# Reading a minibinder interface, one mutation at a time

A tyrosine sits among the methionine, leucine and valine side chains of a helix in the target, an AAA-ATPase-like domain-containing protein from Marinitoga. That helix, the loops nearby and a group of strands form the site for a 93-residue, four-helix minibinder. All structures and binding outcomes here come from computation, and none has been tested by experiment.

Target sequence: MGLDEKYIKAIMYSYLVLTPYAMVKMEYPVENGYIDIAMFKRYEEVPYEAIIEVKYIKQKEYTEEKLKMKIKQAKEQIEKYKKSYELNTKNETMKKYIIVFVGKEAKYIEEIK

Starting binder: MPERRFIERIARFAADPEAMGEEALDNYLRQLEGLRRLLRRRFSERELRREERRHARQSYRKLEKLYERYKDDPDLARFLESLLRRVGKRLRR

Modelled complex:
């Protein structure tokens, strides 16, 4: 099996898109780039809105330094998206997550404030 | 419900989908019942069923498009075929 960032994002999208209560987008275009996965609520009663940035490291290439680099890259991307025309009014209500996968493991998950 | 715990669960499923099998889908769908109860405060049962069926058809078509995009990847194609089969079965009941 050839795991990579694209493969994992597609599987996450496939599970998330099944909800009738959110609009789930993959590779969502914003002013400052493309958000890996975005979830927008369909109903005001639903508290769910989120964006998710995904990074991947092959198991054989894993080092603590690469993990720190991927985390930094993901955080920088999230900060850009927070300032975009599309999202700057949602910063308080939209949750923002980064996930770094290593091999078959979700090695690092963080909610960005 | 994009809480950290929910996101962690979905991420673990995505990291090793071969280990998750049919139970992953059932667990995910069960978690959606809480959201349904919130919406029942403002929407009738009939209204929710209508919207849920409409969105389920839309989700199925989105998965079909994803399958067409990735059908040349044998592992992802196999995963999507299985998921489409399960979702399609739920639409027909």
């Amino acid at each position: 099996m050839g795991l990579d960032e694209k493969y994992i994002k597609a599987i996450m999208y496939s599970y998330l898109v099944l909800t009738p209560y959110a609009m789930v987008k993959m590779e969502y275009p914003v002013e400052n780039g493309y958000i890996d996965i975005a979830m927008f609520k369909r109903y005001e009663e639903v508290p769910y809105e989120a964006i998710i940035e995904v990074k991947y490291i092959k198991q054989k290439e894993y080092t603590e330094e690469k993990l720190k680099m991927k985390i930094k890259q993901a955080k920088e991307q999230i900060e850009k998206y927070k300032k975009s025309y599309e999202l700057n009014t949602k910063n308080e209500t939209m949750k923002k997550y980064i996930i770094v996968f290593v091999g078959k493991e979700a090695k690092y998950i963080e909610e960005i404030k | 419900m994009p809480e950290r715990r929910f996101i962690e669960r979905i991420a673990r499923f995505a990291a090793d989908p071969e280990a998750m099998g049919e139970e992953a889908l059932d667990n995910y769908l069960r978690q959606l019942e809480g959201l349904r109860r919130l919406l029942r405060r403002r929407f009738s049962e009939r209204e929710l069923r209508r919207e849920e069926r409409r969105h389920a058809r839309q989700s199925y078509r989105k998965l079909e498009k994803l399958y067409e995009r990735y059908k040349d990847d044998p592992d992802l194609a196999r995963f999507l075929e299985s998921l489409l089969r399960r979702v399609g079965k739920r639409l027909r009941r």

The tyrosine is the target's Y15. Each trial mutates the running best, which is initially the starting binder. Mutated residues always belong to the binder, and the partners they touch belong to the target.

## Trial 1

What does reversing a charge with R4->E, in helix 1, do?

Result: Predicted binding is about the same. R4 hydrogen-bonds to the target's Y97 and to the backbone of I109. Glutamate gives up these bonds and forms a salt bridge with K95, but lies near the like-charged E111. Gains and losses may cancel.

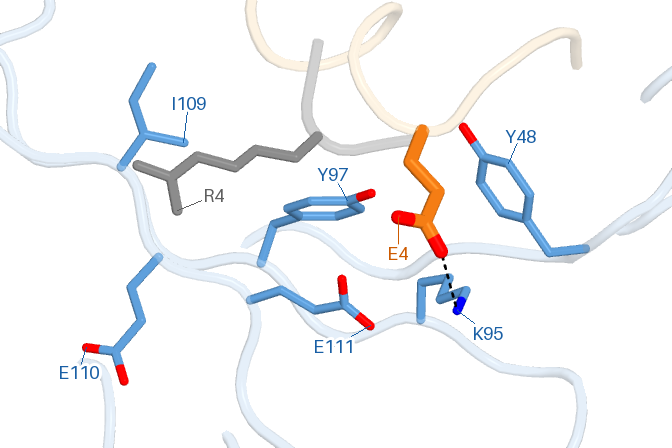
R4->E near target K95, Y97, I109 and E111, with the old side chain gray, the new one orange and target residues blue. Only one of the repeated predictions is pictured each time, with dashes for its possible hydrogen bonds; the discussion ignores those that don't recur across predictions.

## Trial 2

How does E8->F, also in helix 1, fare?

Result: The calculation has no real preference. Both side chains rest against target I109, so the ring finds no new partner, and binder R4 loses its bond to the I109 backbone.

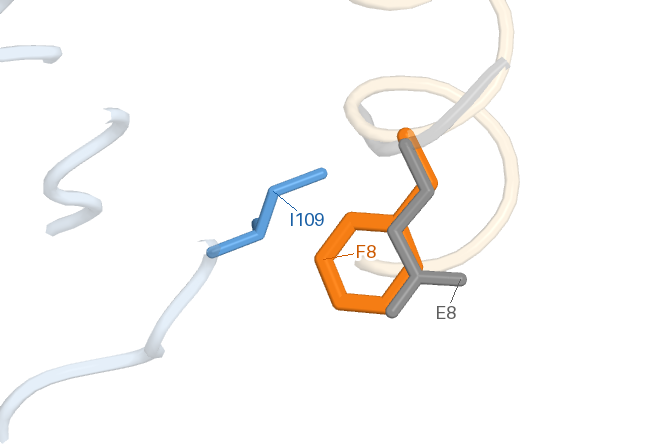
E8->F beside target I109.

## Trial 3

What follows from removing a charge in helix 4 with D75->N?

Result: Predicted binding holds steady. Aspartate touches target M1 and Y7, while asparagine keeps only Y7. Neither the charge nor the M1 contact appears essential.

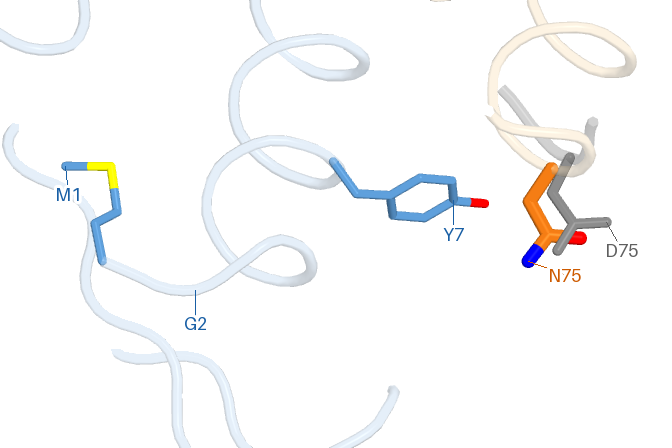
D75->N with target M1, G2 and Y7.

## Trial 4

How does the longer side chain of A24->M do in helix 2?

Result: It is neither favored nor disfavored by the calculation. Alanine only grazes target Y15, whereas methionine lies against Y15 and L18. Binder Y28 loses its own hold on Y15, however, which may offset the gain.

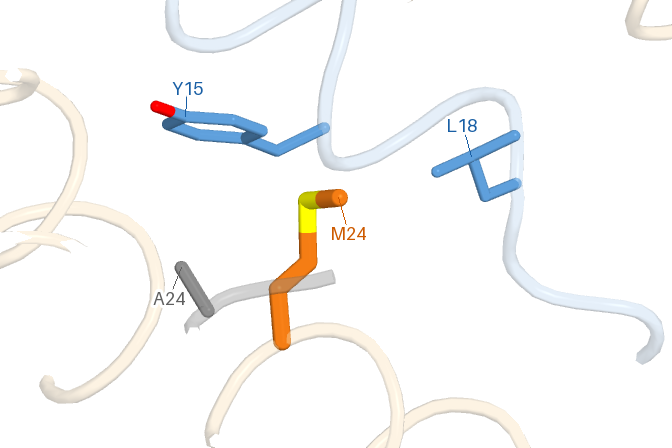
A24->M next to target Y15 and L18.

## Trial 5

What happens with E3->W, in the loop before helix 1?

Result: Predicted binding changes little. Glutamate brushes target K95 and Y97, and tryptophan settles against M39 and Y48 instead. These added contacts bring no evident benefit.

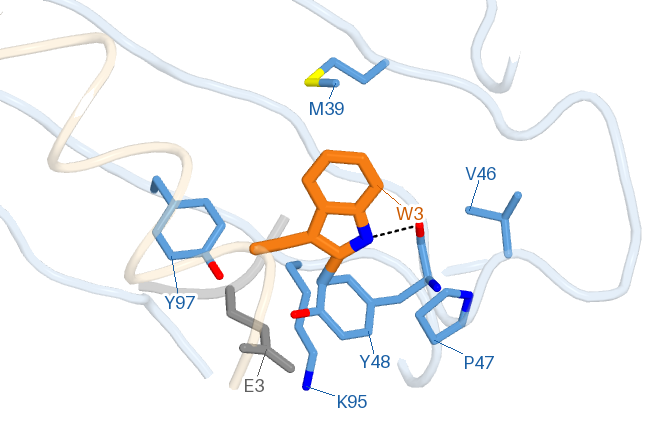
E3->W among target M39, Y48, K95 and Y97.

## Trial 6

How do I10->Y, L32->N, L63->A and R69->E, spread over helices 1 to 3, fare together?

Result: Predicted binding is much weaker. Tyrosine at 10 keeps target L16 but trades M12 for Y15, and alanine at 63 loses leucine's contacts with S14 and V17. Asparagine at 32 stays on T19 and adds a hydrogen bond, while position 69 swaps a salt bridge with E27 for one with K6. Lost nonpolar packing is a plausible cause, though no mutation is isolated.

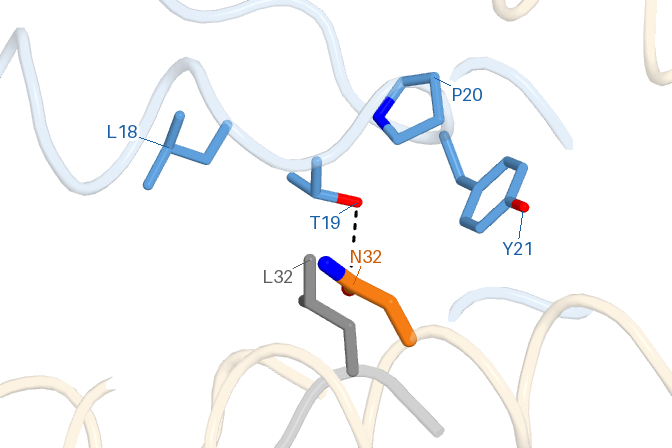
L32->N beside target L18, T19, P20 and Y21.

## Trial 7

What is the effect of E52->I in helix 3?

Result: The calculation rates it level with the running best. Glutamate touches target P20 and hydrogen-bonds to Y21, while isoleucine has no lasting partner. Those contacts seem dispensable, although new ones from the binder's N-terminus may compensate.

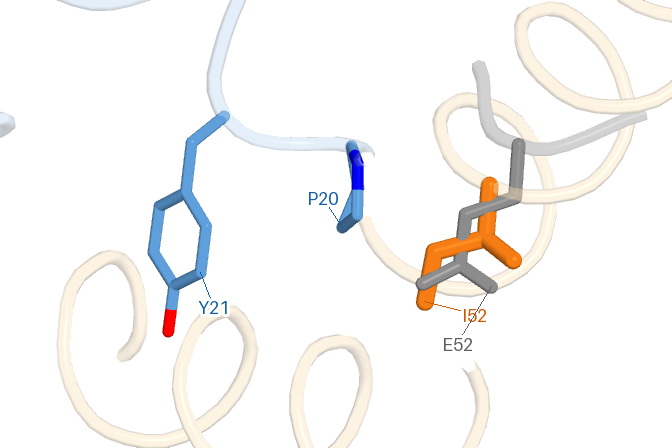
E52->I near target P20 and Y21.

## Trial 8

What comes of combining A14->M, R42->M, L66->S and L76->A, one in each helix?

Result: The set is strongly disfavored by the calculation. Methionine at 14 keeps target I11 and M12 and reaches F101, but binder A11 and A15 lose contacts with I99 and F101 respectively, suggesting crowding. Position 42 loses its salt bridge to E45. The smaller residues at 66 and 76 give up leucine's packing against Y13 and against Y7 and A10. Any of these could contribute.

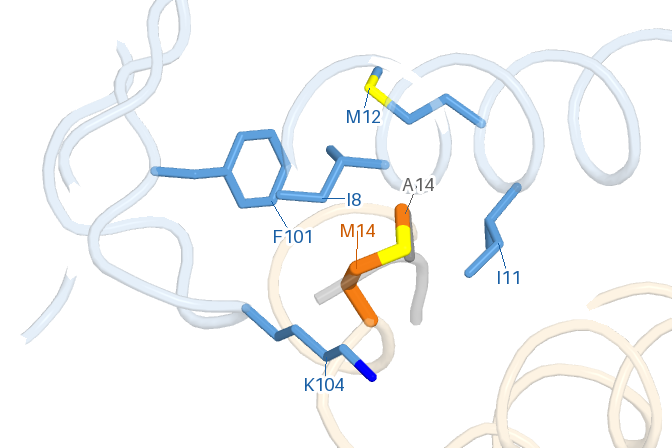
A14->M among target I11, M12 and F101.

## Trial 9

How does the binder respond to R4->D in helix 1, E51->V in helix 3, and D16->Q and D73->L in loops?

Result: Predicted binding is essentially unchanged. Aspartate at 4 loses the bonds to target Y97 and I109, while glutamine at 16 gains one to the K104 backbone. Position 51 remains marginal and 73 stays out of contact. As in trial 1, the arginine looks replaceable.

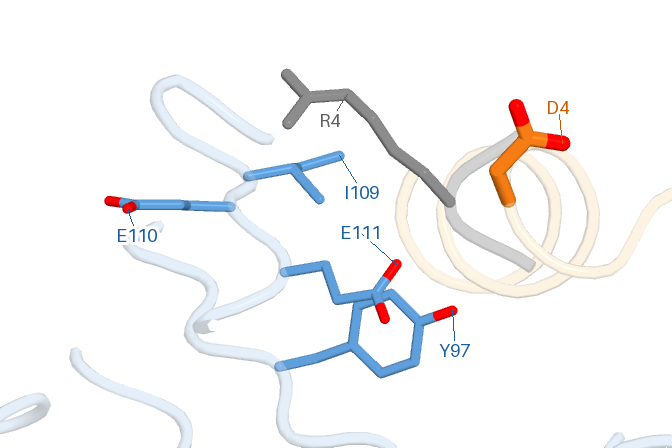
R4->D near target Y97, I109 and E111.

## Trial 10

What does L63->Y do in helix 3?

Result: Predicted binding is weaker. Tyrosine keeps leucine's partners, target S14 and V17, and adds a hydrogen bond to the S14 backbone. Yet binder F79 loses its contact with S14. The larger, more polar ring probably fits this space less well than leucine, despite the extra bond.

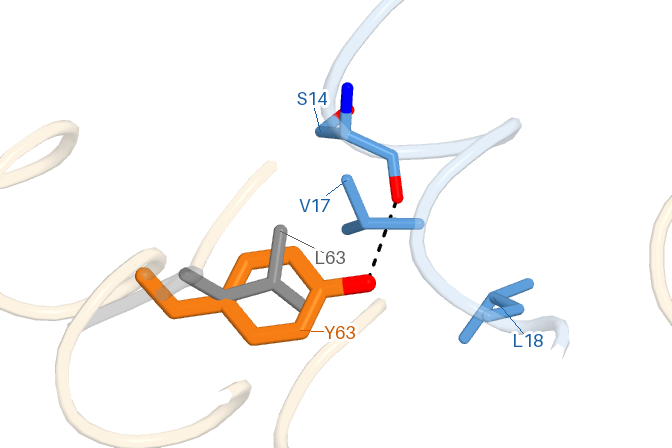
L63->Y against target S14, V17 and L18.

## Trial 11

How does F79->L, in helix 4, compare?

Result: The calculation scarcely distinguishes it from the running best. Phenylalanine spans target I11, S14 and Y15, whereas leucine only skims I11. The contacts do not readily explain why so much can be spared.

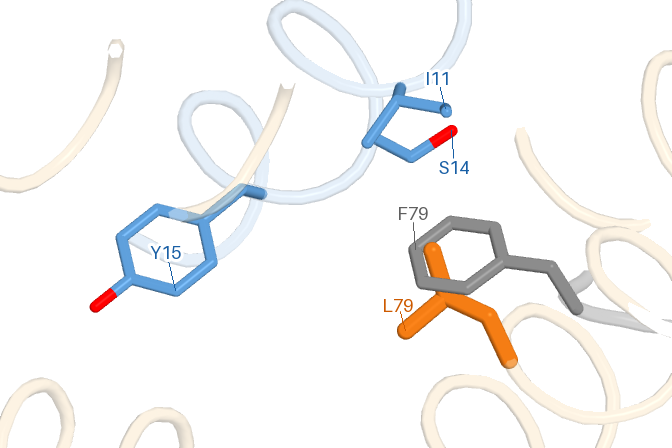
F79->L facing target I11, S14 and Y15.

## Trial 12

What do P2->I near the N-terminus, L63->V and R69->I in helix 3, and L76->V in helix 4 do together?

Result: They are disfavored by the calculation. Unlike the proline here, isoleucine at 2 reaches target M39, Y48 and A50, and its backbone bonds to Y97. But valine at 63 hardly reaches V17, valine at 76 keeps Y7 without A10, and the salt bridge from 69 to E27 disappears. Shortening the leucines may outweigh the gain at the terminus.

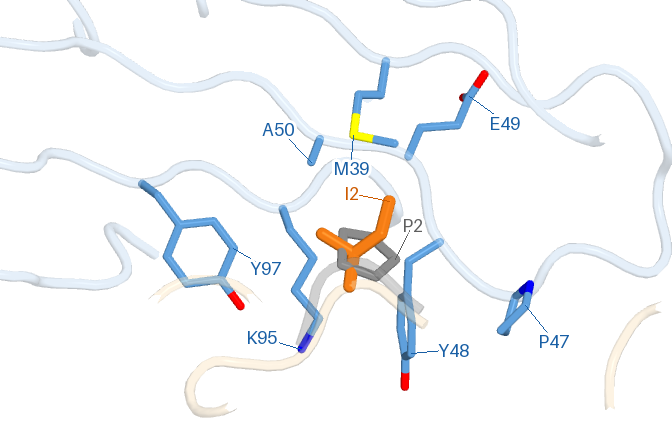
P2->I with target M39, Y48, A50 and Y97.

## Trial 13

What happens when helix 1 carries I10->W?

Result: Predicted binding weakens. Isoleucine lies against target M12 and L16. Tryptophan, like tyrosine in trial 6, leaves M12 for Y15, and binder Y28 now loses its Y15 contacts. A large ring here seems to sit poorly and disturb its neighbor.

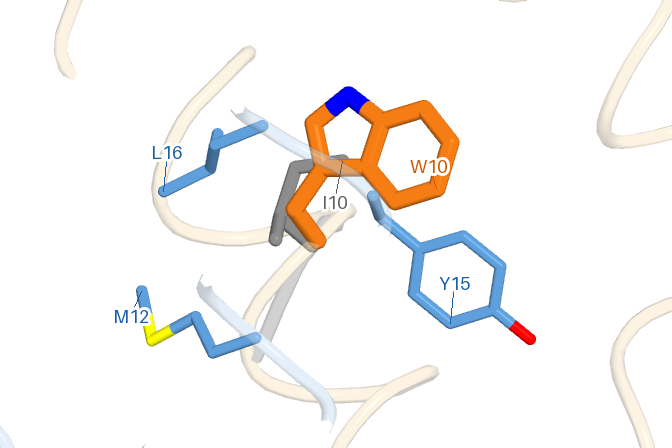
I10->W beside target M12, Y15 and L16.

## Trial 14

What does removing a hydroxyl with Y28->F, in helix 2, do?

Result: Predicted binding is stronger, and this design becomes the running best. Tyrosine hydrogen-bonds to the backbone of target Y15 and L16 while touching Y15 and L18. Phenylalanine forfeits the bonds but nestles against all three residues, and binder S59 gains contact with L18. Burying a hydroxyl costs its interactions with water, so a plain ring may suit this nonpolar patch better.

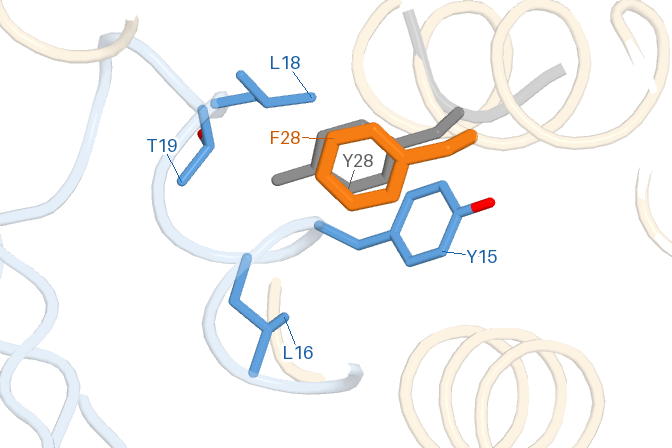
Y28->F among target Y15, L16, L18 and T19.

## Trial 15

With F28 in place, how does I7->G fare in helix 1?

Result: The calculation disfavors it. Isoleucine rests on target Y97, while glycine makes only faint contact with I99 and I109. Binder A11 and A14 also lose their contacts with I99 and I11 respectively. Removing the side chain probably leaves a gap, and glycine tends to destabilize helices.

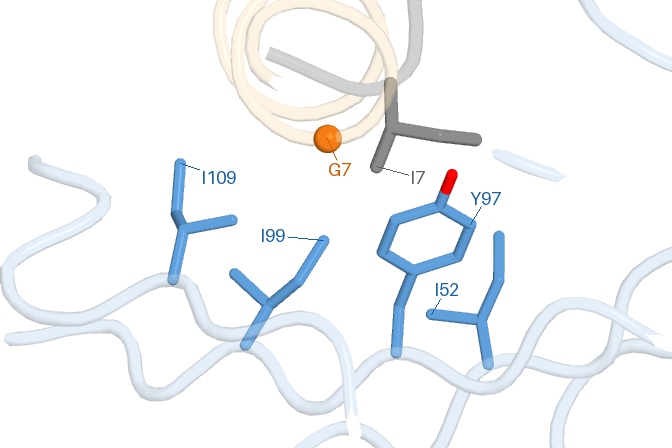
I7->G near target I52, Y97, I99 and I109.

## Trial 16

What is the joint effect of Q31->E in helix 2, E51->K and K62->T in helix 3, and D75->E in helix 4?

Result: The set is favored by the calculation, and all four mutations enter the running best. Lysine at 62 lies near the target's positively charged R42; threonine removes that pairing and touches Y13 and V17. Lysine at 51 turns a glancing contact with Y43 into a fuller one. Position 75 stays on Y7, and 31 has no steady partner. Less repulsion and closer packing are plausible reasons, but the credit cannot be divided.

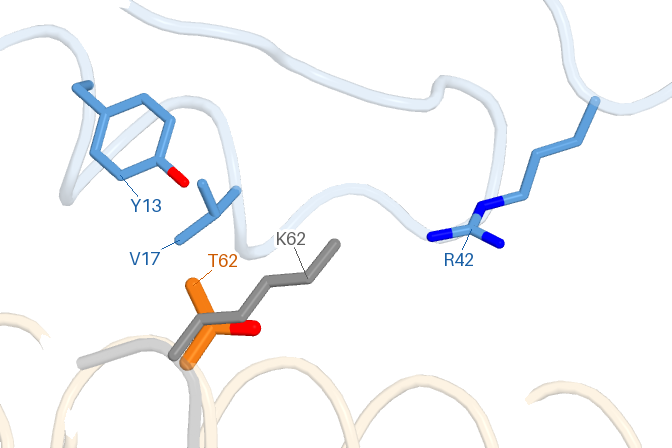
K62->T with target Y13, V17 and R42.

## Trial 17

How do I7->V, E8->K and A15->I in helix 1 fare alongside V87->L in helix 4?

Result: Predicted binding stays about where it is. Valine at 7 keeps target Y97 and adds I99, and positions 8 and 87 retain I109 and L18 respectively. Isoleucine at 15 keeps F101 and K104, trading E105 for L3 and I8. Binder A14 loses M12 and S59 loses its bond to V17, perhaps offsetting the gains.

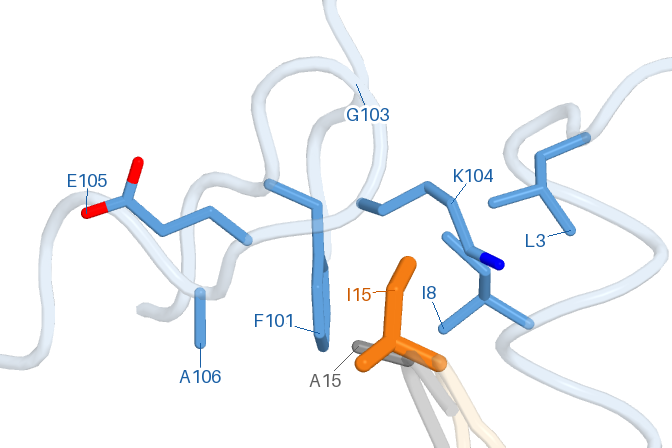
A15->I among target L3, I8, F101 and K104.

## Trial 18

What results from P17->Q in a loop, with R36->I, L63->I and L76->Q in helices 2, 3 and 4?

Result: Predicted binding is far weaker. Both glutamines hydrogen-bond to target Y7, replacing proline's packing against I11 and leucine's against Y7 and A10. Position 36 exchanges a backbone bond to Y21 for contact with P20, and isoleucine at 63 keeps S14 but loses V17. The polar bonds may be poor substitutes for nonpolar packing, though the mutations cannot be judged separately.

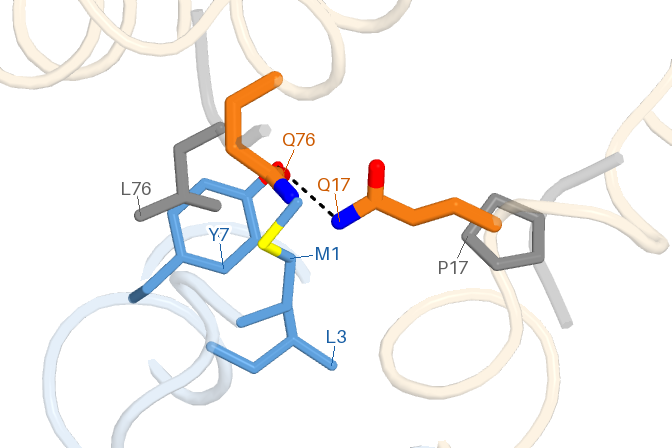
L76->Q and P17->Q near target M1, L3 and Y7, with the old binder superimposed on the new pose.

## Trial 19

What do E3->Q near the N-terminus, I7->V and A11->L in helix 1, and F28->W in helix 2 do in combination?

Result: The calculation disfavors them by a wide margin. Glutamine at 3 meets target P47, and valine at 7 adds Y48 to Y97. Leucine at 11 keeps I99 and reaches L16, I52 and Y97, but leaves F101. Tryptophan at 28 keeps Y15 and trades L18 for L16. Binder P2 loses the contacts it has acquired with Y48, A50 and Y97. Since valine at 7 is tolerated in trial 17, extra bulk at 11 or 28 is the likelier, though unproven, cause.

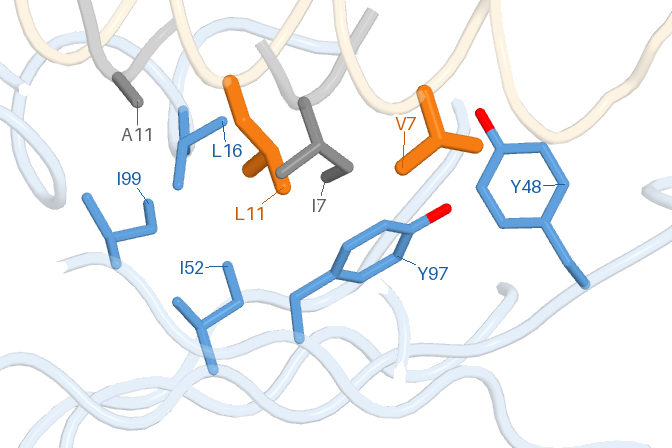
A11->L and I7->V with target L16, Y48, I52, Y97 and I99, the old binder overlaid on the new pose.

## The final design

The overall best comes from trial 16 and carries Y28->F, Q31->E, E51->K, K62->T and D75->E. Its predicted binding is stronger than the starting binder's, and its interface is modelled with confidence.

Final sequence: MPERRFIERIARFAADPEAMGEEALDNFLRELEGLRRLLRRRFSERELRRKERRHARQSYRTLEKLYERYKDDPELARFLESLLRRVGKRLRR

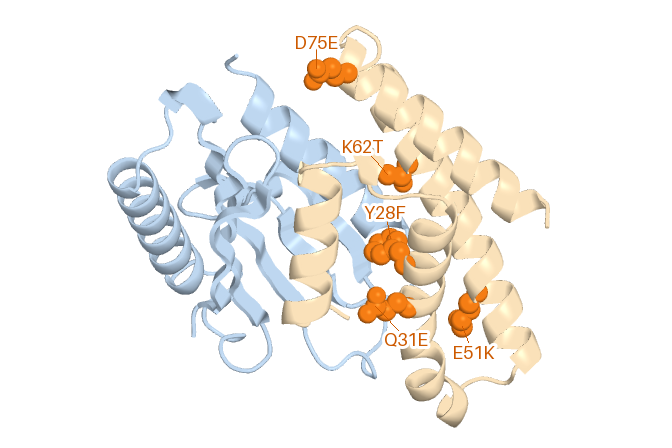
The whole final complex, with the target pale blue, the binder pale orange and side chains that differ from the start as orange spheres.

## What the predictions favor

The predictions favor closely fitted nonpolar side chains around the target helix bearing Y15. The clearest case is phenylalanine over tyrosine at binder position 28, against target Y15 and L18. Isoleucine at 10 suits M12 and L16, and leucine at 63 suits S14 and V17; every design replacing either has weaker predicted binding. Position 7 calls for a side chain such as isoleucine or valine against Y97.

Evidence from combined mutations is less direct. It supports leucine at 76 against target Y7 and A10, and small residues at 11 and 14, facing I99 and F101 and facing I11 and M12 respectively. It also supports threonine at 62 near the target's R42, and lysine at 51 by Y43.

Binder positions 3, 4, 8, 24, 52, 75 and 79 tolerate the single mutations tried, with no predicted gain. The calculation argues against large rings at 10 or 63 and glycine at 7, and more tentatively against extra bulk at 11, 14 or 28 and trading nonpolar packing for hydrogen bonds.